User: The target is a proteophosphoglycan from Pseudomonadota, possibly a single domain of it: MGDERNETTAADEKIGDLGARGEGSQDPALPFCGDLDMRIAADGTWFYKGTPIRRERLVKLFSTVLRREDDGQYWLVTPVERGRVVVEDAPFVAIELSVKGSGPEQVLAFRTNLDDWVEAGPQTPLRVDFDLESGEPRPYVLVREGLEARLLRNVYYHLVEAAEPRVIDRQERLGVWSKGRFFPLDRPETGP
The starting nanobody is: QVQLQESGGGLVQAGGSLRLSCAASGNTISDFVVGWYRQAPGKEREFVAGIFRRLPDYADSVKGRFTISRDNAKNTVYLQMNSLKPEDTAVYYCAAYDLISDVDYWGQGTQVTVSS
Where do they meet?

Reply: The nanobody covers a hydrophobic patch formed by target Y48, I53, L58, L61 and F62, bordered by the target's charged K49, R54, R55 and E81. Numbering is sequential along each chain, not an antibody scheme. All structures and outcomes here are computed predictions, with no experiment behind them. Each candidate is compared with the baseline, the best design so far.

User: What does G35L/D57E/Y97L/L99D do?

Reply: Binder G35 has no stable contact, while D57 lies against target K14, I15 and L61. Binder Y97 touches target R55 and L58, and L99 sits among target Y48, I53 and L58. Predicted binding is far weaker, and no reliable pose emerges. Putting a charge on the hydrophobic patch may be costly, but the four mutations cannot be separated.

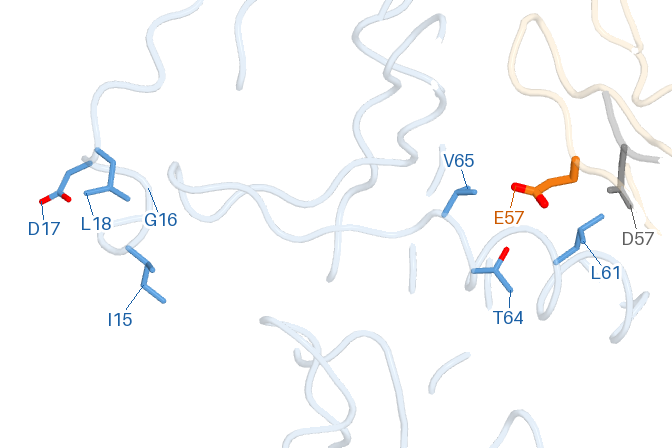
D57E near target I15, L18 and L61, with the old side chain gray, the new one orange and target residues blue. Dashes in these pictures mark polar contacts in a single prediction; the discussion ignores those that don't recur across predictions.

User: And D31I/R54K/D102E/D104Y?

Reply: All four original residues form salt bridges: binder D31 with target K49, binder R54 with target E81, and binder D102 and D104 with target R55. The set is predicted to be tolerated, leaving the baseline in place. Only E102 now forms a bridge, to target R54, and binder Y58 gains a backbone hydrogen bond to target R57. These gains may offset the losses.

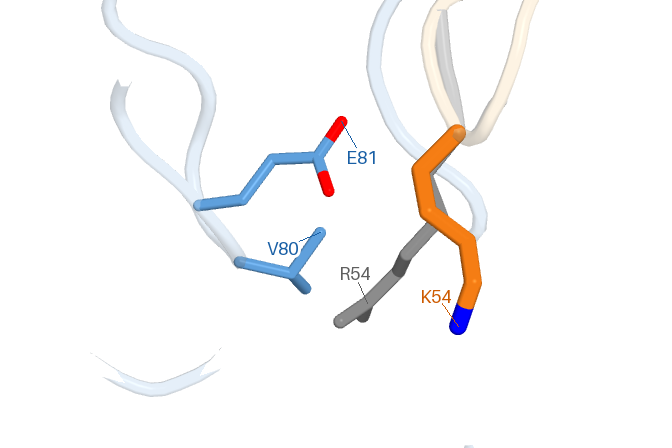
R54K beside target V80 and E81.

User: Binder Y97 hydrogen-bonds to target R55 and rests against it and L58. What about Y97K?

Reply: It is predicted to impair binding. Lysine loses the contact with target L58 and brings a positive charge close to target R55, and both probably hurt.

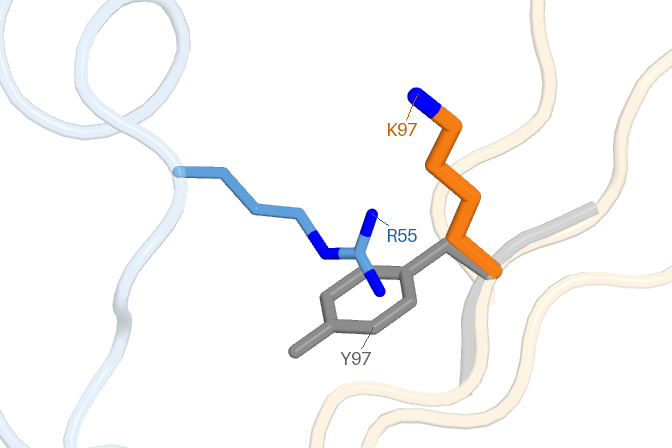
Y97K beside target R55.

User: How does F52W/R54N/L99D/D104N fare?

Reply: Binder F52 and L99 cover the hydrophobic patch, while binder R54 and D104 pair with target E81 and R55. This candidate is a much poorer predicted binder. W52 adds target M38, but both salt bridges go, D99 only skims the surface, and binder Y97 leaves target L58. Lost hydrophobic packing is a plausible cause, though no mutation is isolated.

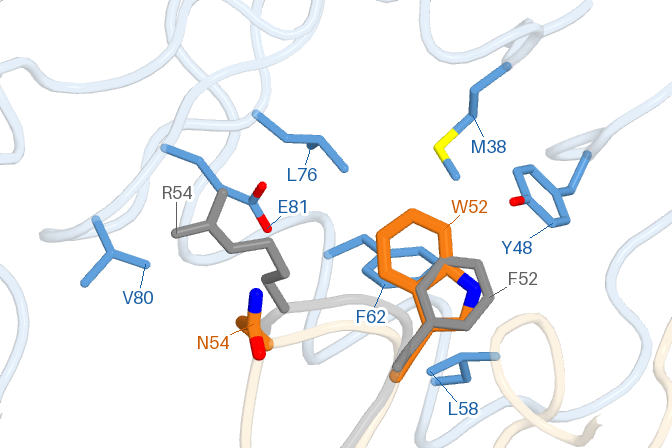
F52W and R54N near target M38, Y48, F62 and E81.

User: What if D104W replaces the binder aspartate that pairs with target R55?

Reply: Predicted binding is weaker. Tryptophan lies against the arginine but cannot form a salt bridge. Since D104Y is tolerated alongside other mutations, the cost of losing this bridge seems to depend on context.

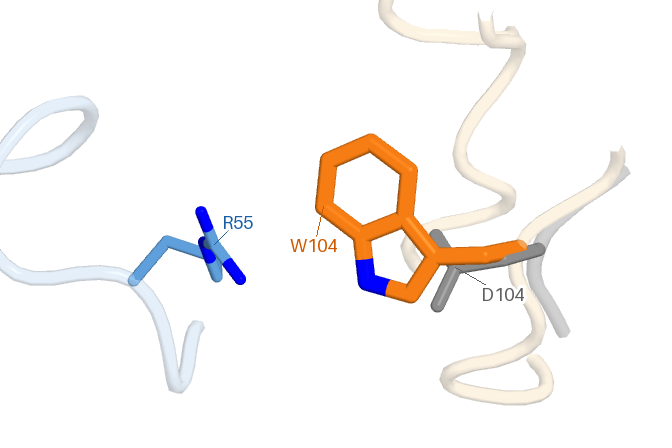
D104W beside target R55.

User: Binder L99 touches target Y48, I53 and L58. What happens with L99M?

Reply: It is predicted to improve binding, and it becomes the baseline. Methionine keeps all three contacts and also reaches target F62, probably because its longer, flexible chain extends further into the patch. The pose shifts, taking binder L55 off target T78.

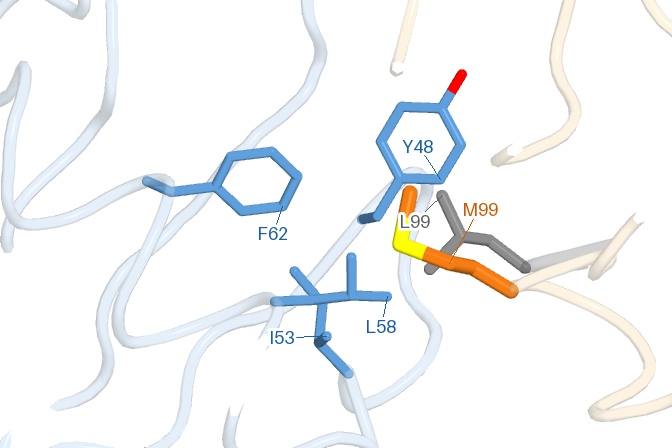
L99M among target Y48, I53, L58 and F62.

User: What about Y97D, where the binder's ring lies on target R55 and L58?

Reply: The mutation is predicted to be damaging. Aspartate forms a salt bridge with target R55, but binder D102 loses its own. The contact with target L58 disappears, and binder M99 leaves target I53 and F62. With either charge faring poorly here, tyrosine's packing appears to matter more than charge pairing.

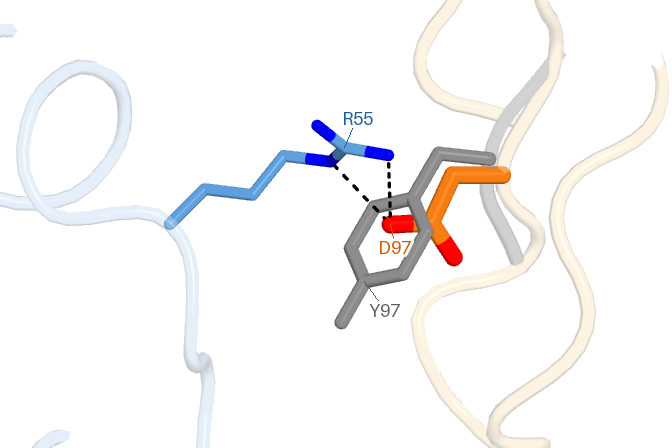
Y97D beside target R55.

User: And R53D/A59P/Y97W/D102G?

Reply: Binder R53 touches target M1 and L36, and A59 grazes target R57. Binder Y97 lies on target R55 and L58, while D102 touches target R54 and pairs with R55. The combination is predicted to impair binding greatly. In a different pose, D53 has no stable partner, W97 misses target L58, and G102 offers only a backbone hydrogen bond to target R55. Any of these could contribute.

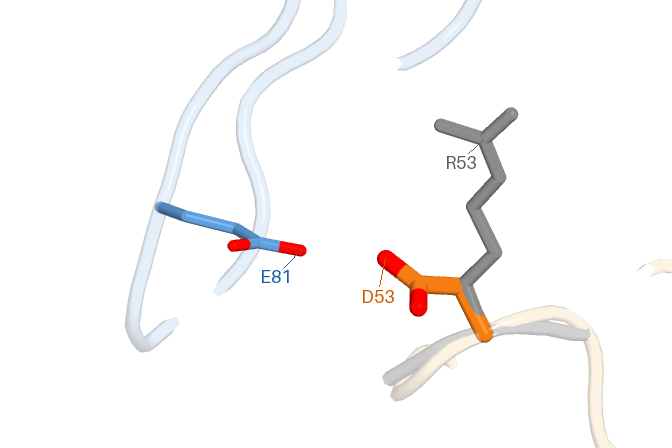
R53D with target E81.

User: What does D31I do alone, given binder D31's salt bridge to target K49?

Reply: Predicted binding is about the same, so the baseline stays. Isoleucine makes no lasting contact, while binder R54 gains a backbone hydrogen bond to target E81. The lost bridge may be worth little, as is common where water competes for charged groups.

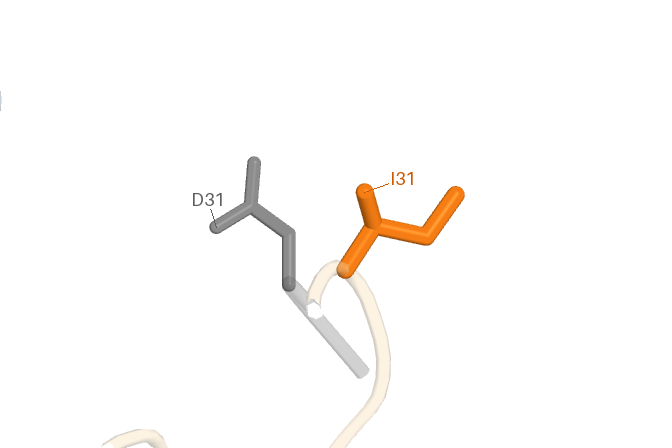
D31I, with no target residue near enough to draw.

User: How about R53M/L55V/Y58Q/A59W?

Reply: Binder R53 touches target M1 and L36, and L55 nestles against target M1, L61, F62 and V65. Binder Y58 and A59 only brush target R57. The result is a poorer predicted binder. M53 keeps target L36, but V55 merely grazes target T78, and Q58 and W59 find no stable partners. Valine may be too short for the patch, although it is not tried alone.

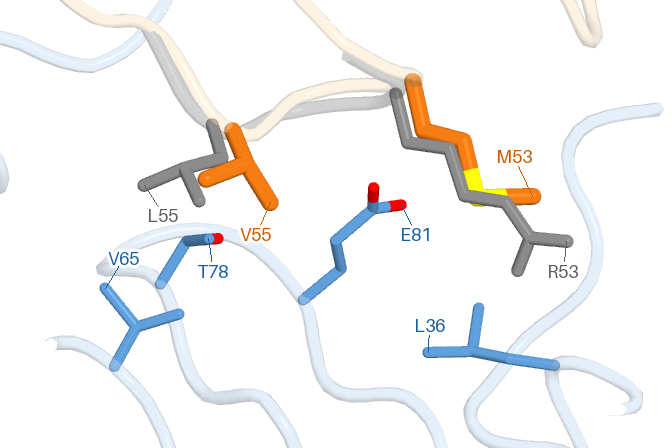
L55V and R53M near target L36, V65, T78 and E81.

User: Binder S30 has no stable contact with the target. Does S30N matter?

Reply: It is predicted to be neutral. Asparagine makes no stable contact either, consistent with a position outside the interface.

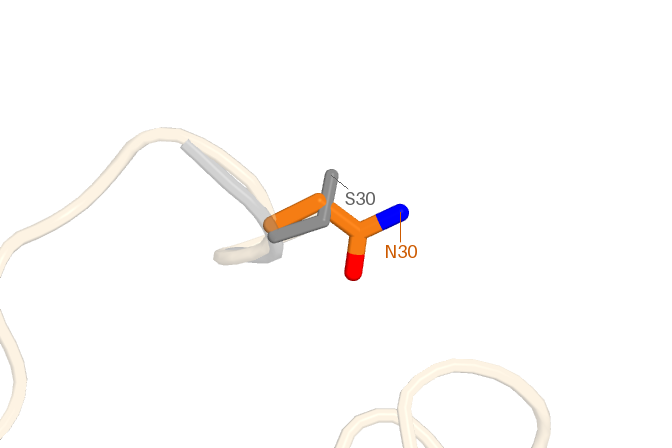
S30N, with no target residue near enough to draw.

User: Binder P56 just brushes target L61. What about P56L?

Reply: Predicted binding is weaker. Leucine brushes the same residue, and binder R53 gains a contact with target F32, so the contacts do not explain the loss. Proline's rigid backbone may help shape CDR2.

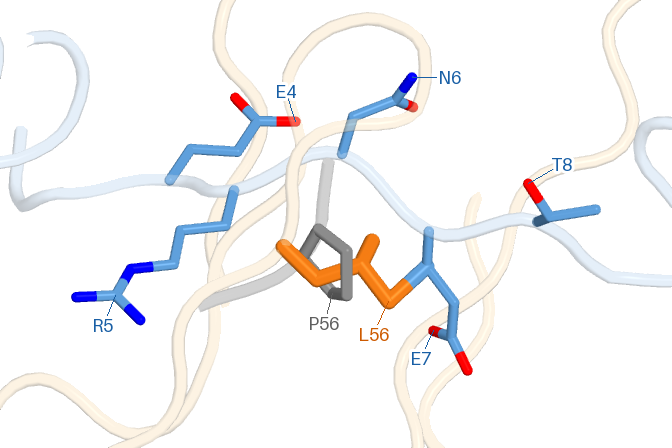
P56L near target E4, R5, N6, E7 and T8.

User: What does M99A do to the binder's contacts with target Y48, I53, L58 and F62?

Reply: It is predicted to be severely damaging. Alanine only grazes target Y48, T51 and P52, and binder Y97 also loses target L58. New polar contacts from binder I100 and D102 apparently cannot make up for leaving the patch unfilled.

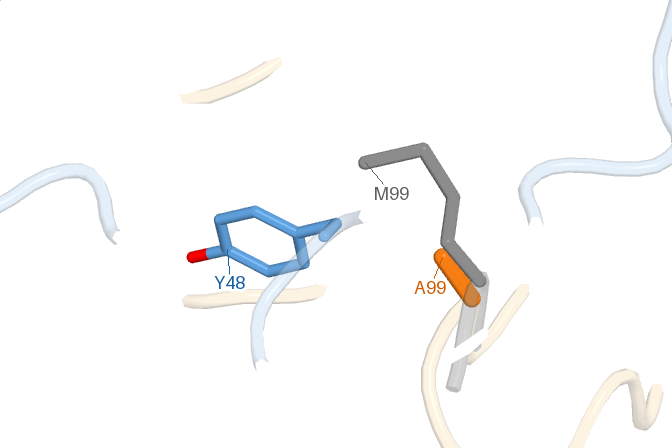
M99A beside target Y48.

User: And I51H, at a binder position with no stable target contact?

Reply: It is predicted to impair binding. Histidine has no stable contact either, and binder L55 even regains target T78, so the interface offers no clear reason. This isoleucine usually faces the nanobody's core, where a polar ring could disturb the support for CDR2.

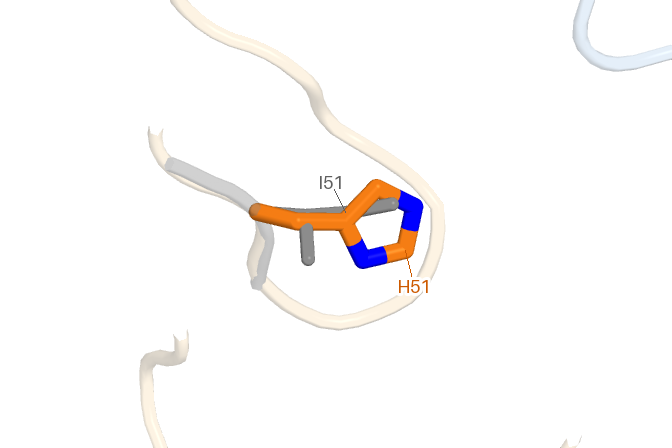
I51H, with no target residue near enough to draw.

User: How does M99F compare with the methionine that spans target Y48, I53, L58 and F62?

Reply: Predicted binding is far weaker. Phenylalanine keeps the first three and adds a backbone hydrogen bond to target R54, but it misses F62, and binder I100 comes off target Y48 and K49. The rigid ring probably displaces the loop, suggesting that shape matters as well as hydrophobicity.

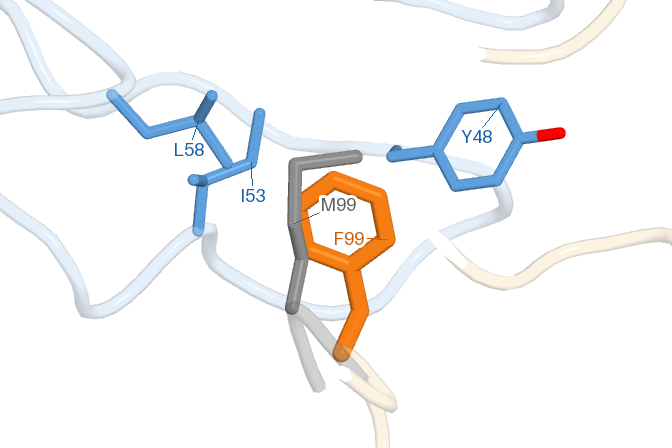
M99F among target Y48, I53 and L58.

User: What about R53I/A59W/M99W/D104Y?

Reply: Binder R53 touches target M1 and L36, A59 grazes target R57, M99 fills the patch, and D104 pairs with target R55. This is a much poorer predicted binder, with a different pose. Binder I53 moves onto target Y48 and F62, W59 meets target K14, W99 misses F62, and Y104 has no stable partner. A bulky ring at 99 is a likely contributor, given M99F.

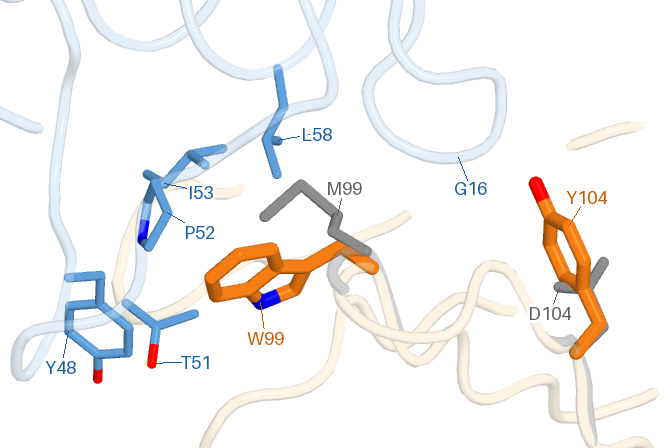
M99W and D104Y near target Y48, T51, I53 and L58.

User: And F52W/R54S/I100V/S101T?

Reply: Binder F52 touches target M1, Y48 and F62, and binder R54 touches target M1, V80 and E81. Binder I100 rests on target Y48 and K49, while S101 has no stable contact. The set is predicted to be advantageous and becomes the baseline.

W52 now spans target L36, M38, Y48 and F62, and S54 hydrogen-bonds to target T78 and E81. V100 keeps both contacts and adds a backbone hydrogen bond to target T51, while T101 remains unengaged. Broader packing and the new hydrogen bonds probably outweigh losses such as binder D102's bridge to target R55. No single mutation can take the credit, and F52W also appears in a much poorer predicted binder.

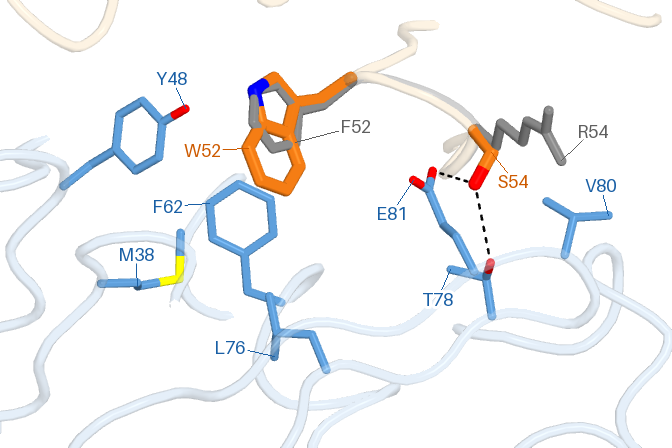
F52W and R54S near target M38, Y48, F62, T78 and E81.

User: Binder D31 now hydrogen-bonds to target Y48, lies against it and pairs with target K49. What does D31L do?

Reply: It is predicted to be tolerated, with no real gain, so the baseline stays. Leucine makes no stable contact, and binder R53 trades a hydrogen bond to target Y48 for a salt bridge with target E81. As with D31I, adjustments elsewhere may compensate.

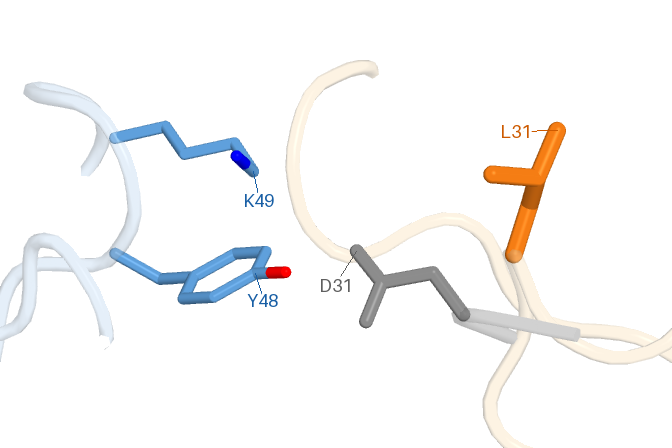
D31L near target Y48 and K49.

User: Which design is best overall?

Reply: The one carrying F52W/R54S/L99M/I100V/S101T. Its predicted binding is far stronger than the starting nanobody's, and its interface is modelled with confidence: QVQLQESGGGLVQAGGSLRLSCAASGNTISDFVVGWYRQAPGKEREFVAGIWRSLPDYADSVKGRFTISRDNAKNTVYLQMNSLKPEDTAVYYCAAYDMVTDVDYWGQGTQVTVSS

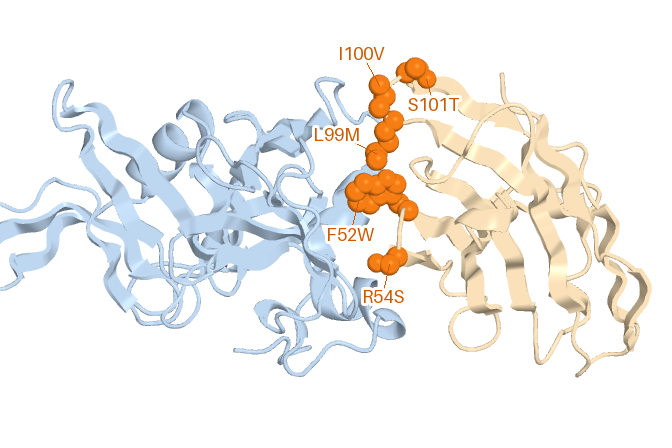
The final complex, with the target pale blue, the binder pale orange and side chains that differ from the start as orange spheres.

User: What does this target want from a binder?

Reply: The predictions favor well-fitted hydrophobic cover of its central patch. The clearest preference is at binder 99, where flexible methionine reaches target Y48, I53, L58 and F62. Leucine does less well, and alanine and phenylalanine do far worse. Binder 97 favors tyrosine, lying on target R55 and L58, over either charge. An aromatic residue at binder 52 and leucine at 55 extend the cover, though their support comes only from combined mutations.

Around the edge, the predictions favor an aspartate at binder 104 facing target R55. The best design also places a small hydrogen-bonding serine at binder 54, beside target T78 and E81. Binder 30 and 31 accept the substitutions tried, whereas I51 and P56 are best kept despite having little or no target contact. Above all, the predictions argue against tiny, charged or bulky aromatic side chains at binder 99, and against giving up hydrophobic packing to gain a salt bridge.